# Antibody mutations against a DUF2241 domain-containing protein

The target, a DUF2241 domain-containing protein from Spirochaetota: MDPASGETDLTILLANLEPVLSARRYVFHLGGEDLWGPQPPVPWATICEEEGTTYILDTDQADSIGLAYRDQWARITLHIHSSLHAVGLTAAVSGVLATNGISANMVAGYFHDHLFIPFAHAARALGLLKQLGECTNTGREDSNHG

The starting Fv (heavy chain H: and light chain L:, each numbered sequentially, with target residues left unprefixed): VH: QVQLQQSDAELVKPGASVKISCKASGYPVTYDMMHWAKQKPEQGLEWIGYILYFLGAAKYNEKFKGKATLTADKSSSTAYMQLNSLTSEDSAVYFCKRDSLDHWGQGTTLTVSS VL: DIQMTQSPASLSVSVGETVTITCRASENIDLELAWYQQKQGKSPQLLVYAADTLEDGVPSRFSGSGSGTQYSLKINSLQSEDFGSYYCQHFDHSVNTFGGGTRLEIK

All structures here were computed rather than measured, so every effect on binding is a prediction.

## Design 1: H:Y31R/H:K59N/H:S100A

This design ranked far lower than the starting Fv, which remained the template. In the template, H:Tyr31 in CDR-H1 lay against the target's helical Ala91, Ala92, Gly95 and Val96, a nonpolar patch that probably suits a ring better than a charge. H:Lys59 formed a salt bridge with Glu134, which neutral asparagine cannot do. H:Ser100 hydrogen-bonded to Asn100 through its backbone. The variant had no reliable pose, and no single mutation could be blamed.

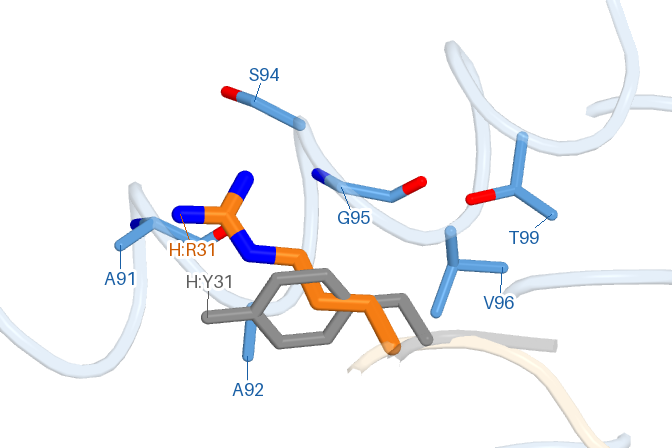
H:Y31R laid onto the template's pose, with the old side chain gray, the new one orange, and target residues including Ala91, Gly95 and Val96 blue. Each close-up shows one of several predicted models, with close polar atoms joined by dashes; only those that persist from model to model count as bonds in the text.

## Design 2: H:Y31R/L:N96Q

The pair also ranked far lower, and its placement on the target was uncertain. L:Asn96 in CDR-L3 had no stable contact to lose, so suspicion fell on replacing the H:Tyr31 ring, although the longer glutamine could have contributed.

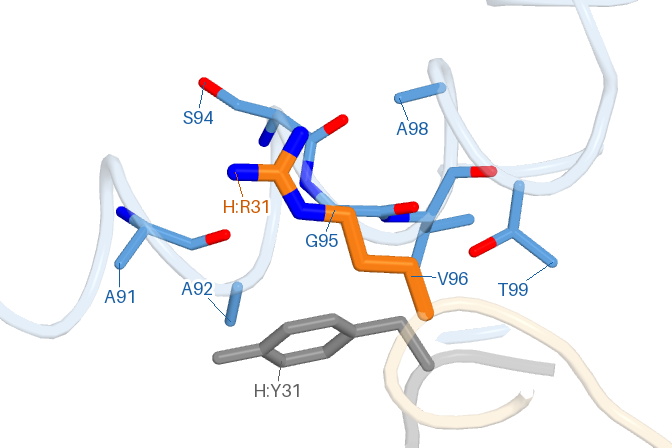
H:Y31R superimposed on the template's pose near target Ala92, Gly95 and Val96.

## Design 3: H:Y50R/H:A57G/L:H93N

These mutations ranked well below the template. In CDR-H2, H:Tyr50 had hydrogen-bonded to the Gln131 backbone and rested against Gln131 and Cys135, while H:Ala57 touched Cys135 and Thr136. L:His93 had leaned on Lys130, Gln131 and Glu134. No trustworthy pose emerged, perhaps because all three changes disturbed the same stretch of target.

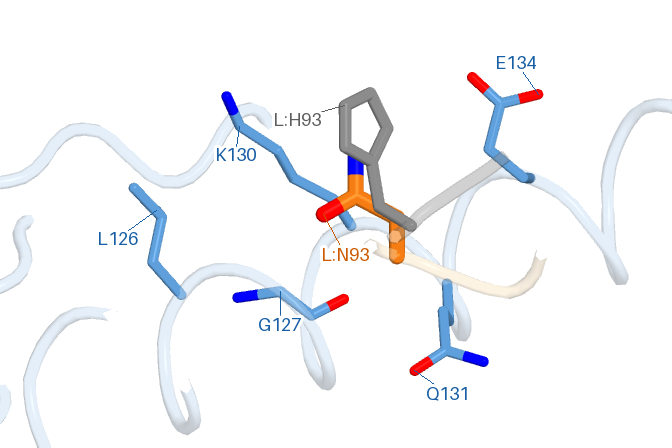
L:H93N overlaid on the template's pose beside target Lys130, Gln131 and Glu134.

## Design 4: H:G56N/H:D99E

This design ranked higher and became the template. In CDR-H3, H:Glu99 kept the aspartate's hydrogen bond to Gln131 and also packed against Leu128, plausibly thanks to its extra methylene. H:56 made no lasting contact before or after, though an indirect effect remained possible. Elsewhere, L:His93 gained a hydrogen bond to Glu134 while L:Ser94 lost its packing there.

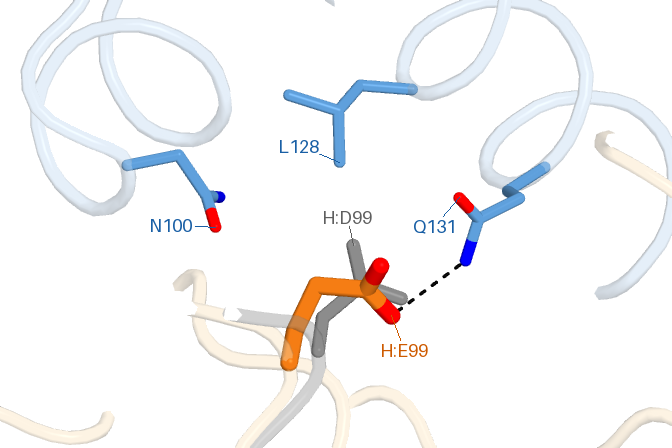
H:D99E with target Asn100, Leu128 and Gln131.

## Design 5: H:S100K/L:D30L/L:D52S

The ranking was essentially unchanged, so the template stayed. H:Lys100 preserved the backbone hydrogen bond to the target's Asn100 and added packing against it, for no net benefit in this combination. Neither L:30 in CDR-L1 nor L:52 in CDR-L2 engaged the target consistently, with or without its aspartate.

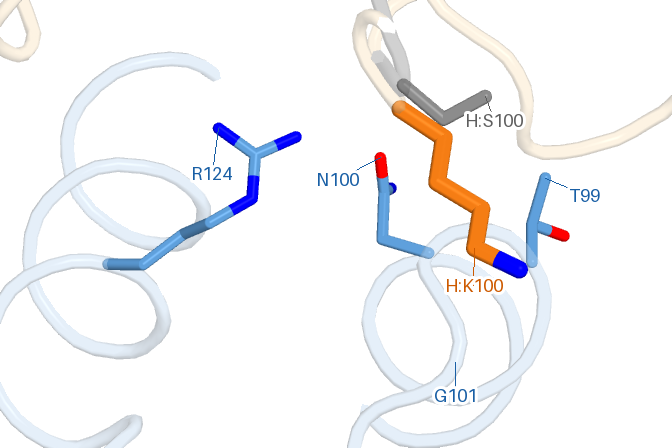
H:S100K near target Thr99, Asn100 and Arg124.

## Design 6: H:S100R/L:D92L/L:N96H

This trio ranked higher, and all three mutations were carried forward. L:His96 hydrogen-bonded to Gln131, where asparagine had made no stable contact, and L:Leu92 grazed Gly127. H:Arg100 kept the backbone bond and added packing on Asn100. H:Glu99 now reached Arg124, forming a salt bridge, and L:Glu32 settled against Ala123 and Arg124. L:Phe91 and L:His93 gave up some packing.

Similar packing at H:100 had brought no gain in design 5, so the new histidine bond and the acids around Arg124 seemed likelier explanations, though neither was isolated.

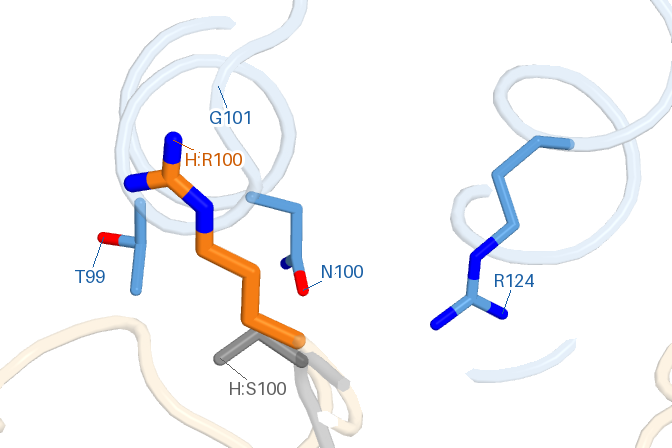
H:S100R near target Thr99, Asn100 and Arg124.

## Design 7: H:Y31R/H:E99S

The ranking fell steeply, and no dependable pose was found. Besides losing the H:Tyr31 ring, the design lost a glutamate that had paired with Arg124, hydrogen-bonded to Gln131 and packed on Asn100 and Leu128. Serine is probably too short to span those partners, but H:Y31R had already accompanied large drops, leaving the cost of H:E99S unknown.

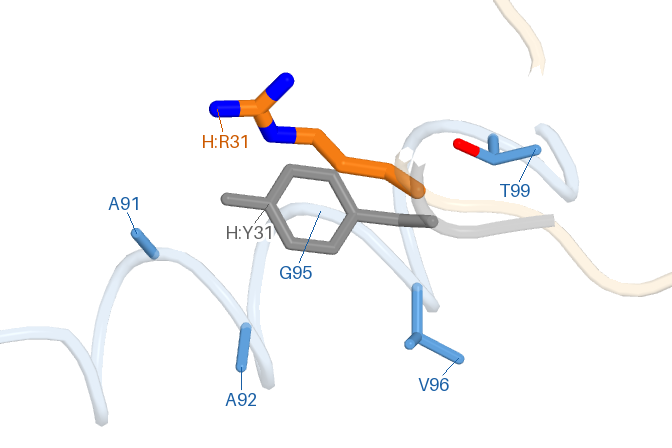
H:Y31R placed on the template's pose by target Ala91, Ala92, Gly95 and Val96.

## Design 8: H:Y50A/H:L55I

This pair ranked much lower. H:Ala50 only brushed Cys135, having neither the hydroxyl to bond with the Gln131 backbone nor the ring to cover that helix. H:Leu52 and H:Ala57 lost their packing on Cys135 too, suggesting that the tyrosine helped seat its neighbors. H:Ile55 packed on Thr136, which leucine had only skimmed, but this and other new contacts evidently did not compensate.

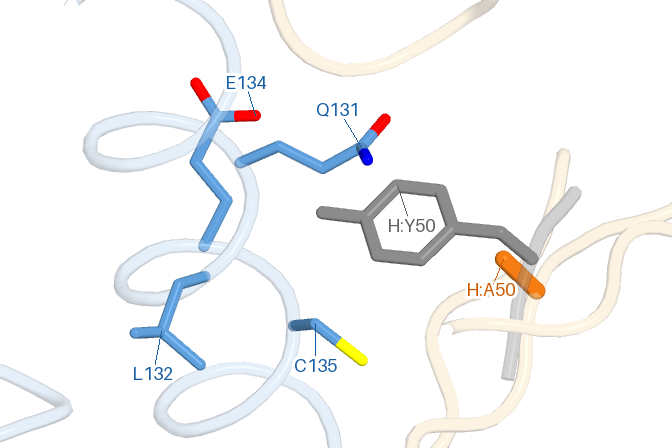
H:Y50A facing target Gln131, Leu132 and Cys135.

## Design 9: H:Y50N/L:D30S/L:F91N

Against the template, this design ranked far lower. H:Asn50 held no stable contact, the pose shifted, and H:Glu99 lost its Gln131 hydrogen bond and its packing on Arg124. L:30 and L:91 remained marginal contacts of Ala123 and Arg124, respectively. The missing tyrosine was the likeliest cause, although removing the L:Phe91 ring might also have loosened the antibody's own packing.

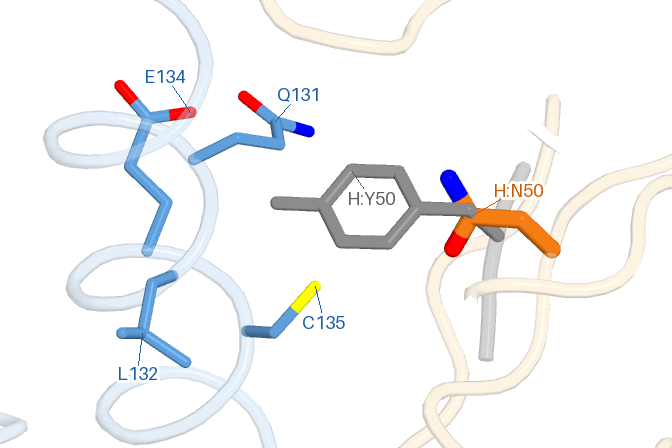
H:Y50N beside target Gln131, Glu134 and Cys135.

## Design 10: H:L52G/H:A57I/H:R100S

A much lower ranking followed, with no credible pose. H:Leu52 and H:Ala57 had both rested on Cys135, so glycine may have left a gap while branched isoleucine crowded the adjacent space. The serine at H:100 had been tolerated in earlier templates, which pointed toward the CDR-H2 changes.

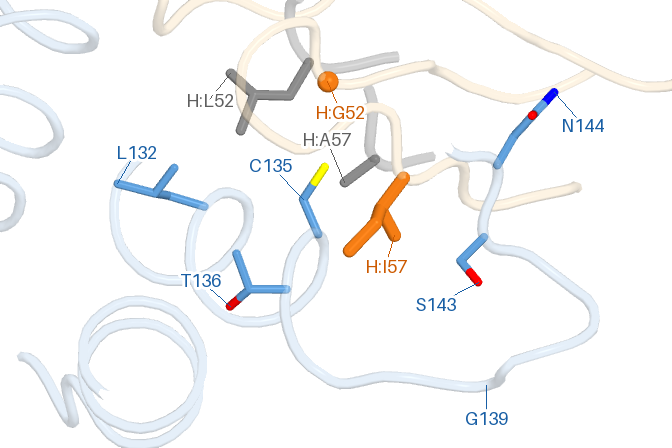
H:A57I and H:L52G near target Leu132, Cys135 and Thr136.

## Design 11: H:Y31N/H:Y50M/L:D30M

This combination ranked far below the template. H:Asn31 still met Gly95 and Val96 but no longer covered Ala91 and Ala92. H:Met50 kept the packing on Gln131 and Cys135 without the backbone hydrogen bond, and the salt bridge from H:Lys59 to Glu134 disappeared. L:Met30, like the aspartate, hardly reached Ala123. Partial stand-ins for the tyrosines appeared insufficient, at least together.

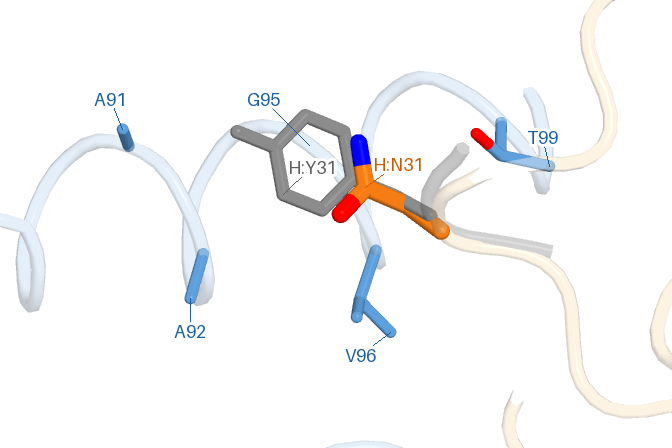
H:Y31N against target Ala91, Ala92, Gly95 and Val96.

## Design 12: H:H35T/H:L52S/L:S94H

These changes ranked a long way lower. In the template, L:Ser94 had hydrogen-bonded to Glu134 and packed on it and Gln131, whereas the bulkier histidine just grazed Glu134. H:Ser52 kept little of leucine's contact with Cys135, and H:Thr35 lost a faint touch on Gln131. The pose moved, and the unmutated H:Tyr50 and H:Lys59 lost their hydrogen bond and salt bridge, respectively, so the damage seemed to spread beyond the mutated sites.

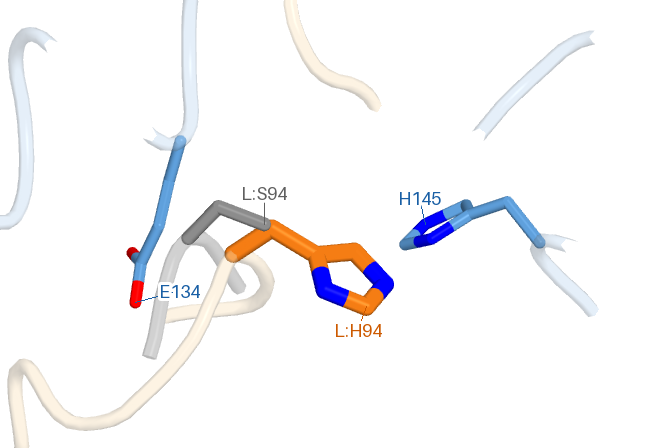
L:S94H near target Glu134 and His145, with the old binder laid onto the new pose.

## Design 13: H:Y50N/L:F91M

This design likewise ranked far lower. H:Asn50 did hydrogen-bond to Gln131, but the ring's packing was gone, as were the contacts of H:Leu52 and H:Ala57 with Cys135 and the H:Lys59 salt bridge. L:Met91 lost phenylalanine's slight contact with Arg124. Read alongside design 11, this suggested that H:50 needed both bulk and a well-placed hydrogen bond.

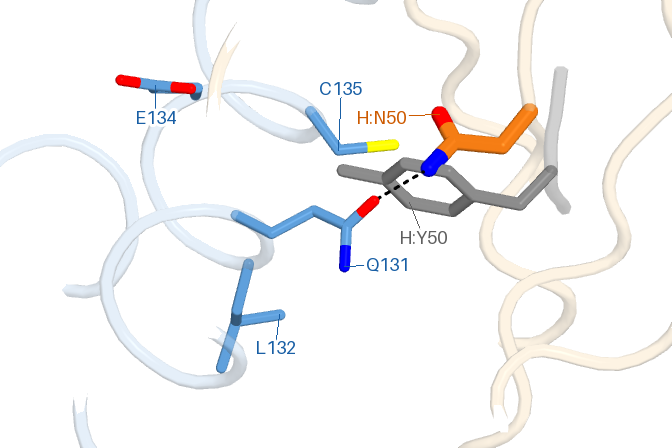
H:Y50N with target Gln131, Leu132 and Cys135.

## Design 14: H:F54L/H:R100K/L:L31N

The three mutations ranked higher and formed the new template. H:Lys100 made the same contacts with Asn100 as arginine had. In CDR-H2, H:Leu54 only lightly touched Leu10 and Ala92, where phenylalanine had packed on Ala92, and L:31 in CDR-L1 stayed out of steady contact. These contacts did not explain the gain.

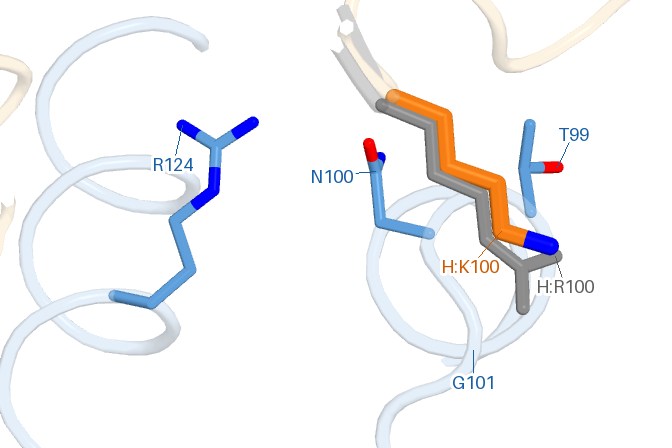
H:R100K beside target Thr99, Asn100 and Arg124.

## Design 15: H:L55N/L:E32R

The pair ranked much lower, gave no reliable pose and was dropped. H:Leu55 had packed against Glu7, Leu10 and Thr11, a contact that polar asparagine might support poorly. L:Glu32 had rested on Ala123 and Arg124, so arginine there would probably face a like charge. Either change could have caused the fall.

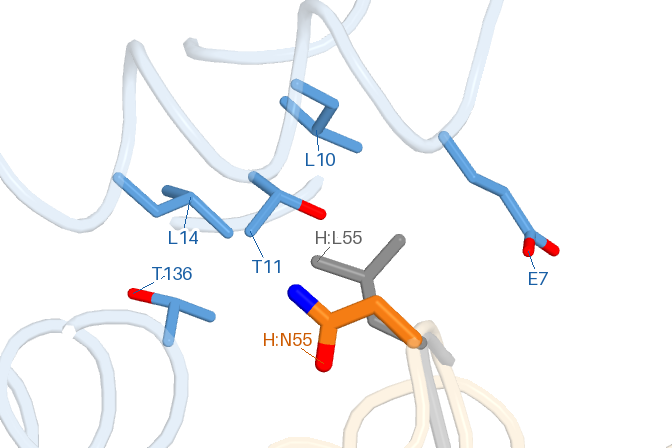
H:L55N set onto the template's pose near target Glu7, Leu10 and Thr11.

## The best design and what the target wants

Design 14 was the best overall and ranked far higher than the start, with a confidently modeled interface. It carried H:F54L/H:G56N/H:D99E/H:S100K/L:L31N/L:D92L/L:N96H.

Its sequence: VH: QVQLQQSDAELVKPGASVKISCKASGYPVTYDMMHWAKQKPEQGLEWIGYILYLLNAAKYNEKFKGKATLTADKSSSTAYMQLNSLTSEDSAVYFCKREKLDHWGQGTTLTVSS VL: DIQMTQSPASLSVSVGETVTITCRASENIDNELAWYQQKQGKSPQLLVYAADTLEDGVPSRFSGSGSGTQYSLKINSLQSEDFGSYYCQHFLHSVHTFGGGTRLEIK

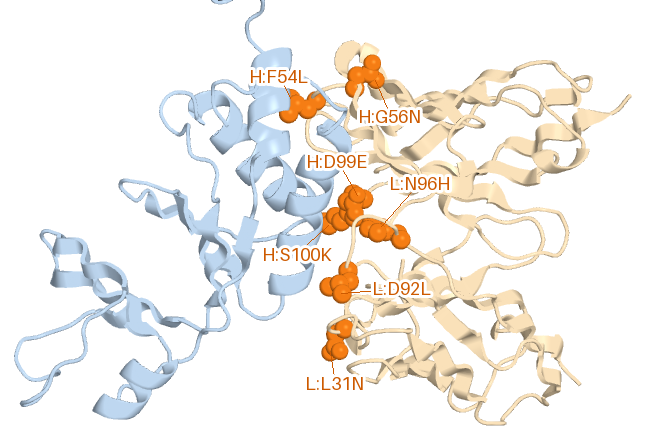
The whole final complex, with the target pale blue, the binder pale orange and side chains that differ from the start as orange spheres.

The predictions favored two tyrosines on the target's helices: H:Tyr31 over the patch from Ala91 to Val96, and H:Tyr50 covering Gln131 and Cys135 while bonding to the Gln131 backbone. Every design that replaced either ranked far lower, though always with other mutations present. Around them, the favored side chains were nonpolar, with H:Leu52 and the small H:Ala57 at Cys135 and H:Leu55 at Leu10 and Thr11.

On the polar side, the models favored a long acid at H:99 reaching both Arg124 and Gln131, another acid at L:32, and histidine at L:96 bonding to Gln131. Glu134 was best met by H:Lys59 and the small hydroxyl side chain of L:Ser94. H:100 bonded through its backbone and accepted serine, arginine or lysine.

The changes to avoid, by these predictions, were replacing either tyrosine, shrinking H:Leu52, and combining a polar H:55 with a positive charge at L:32, next to the target's Arg124.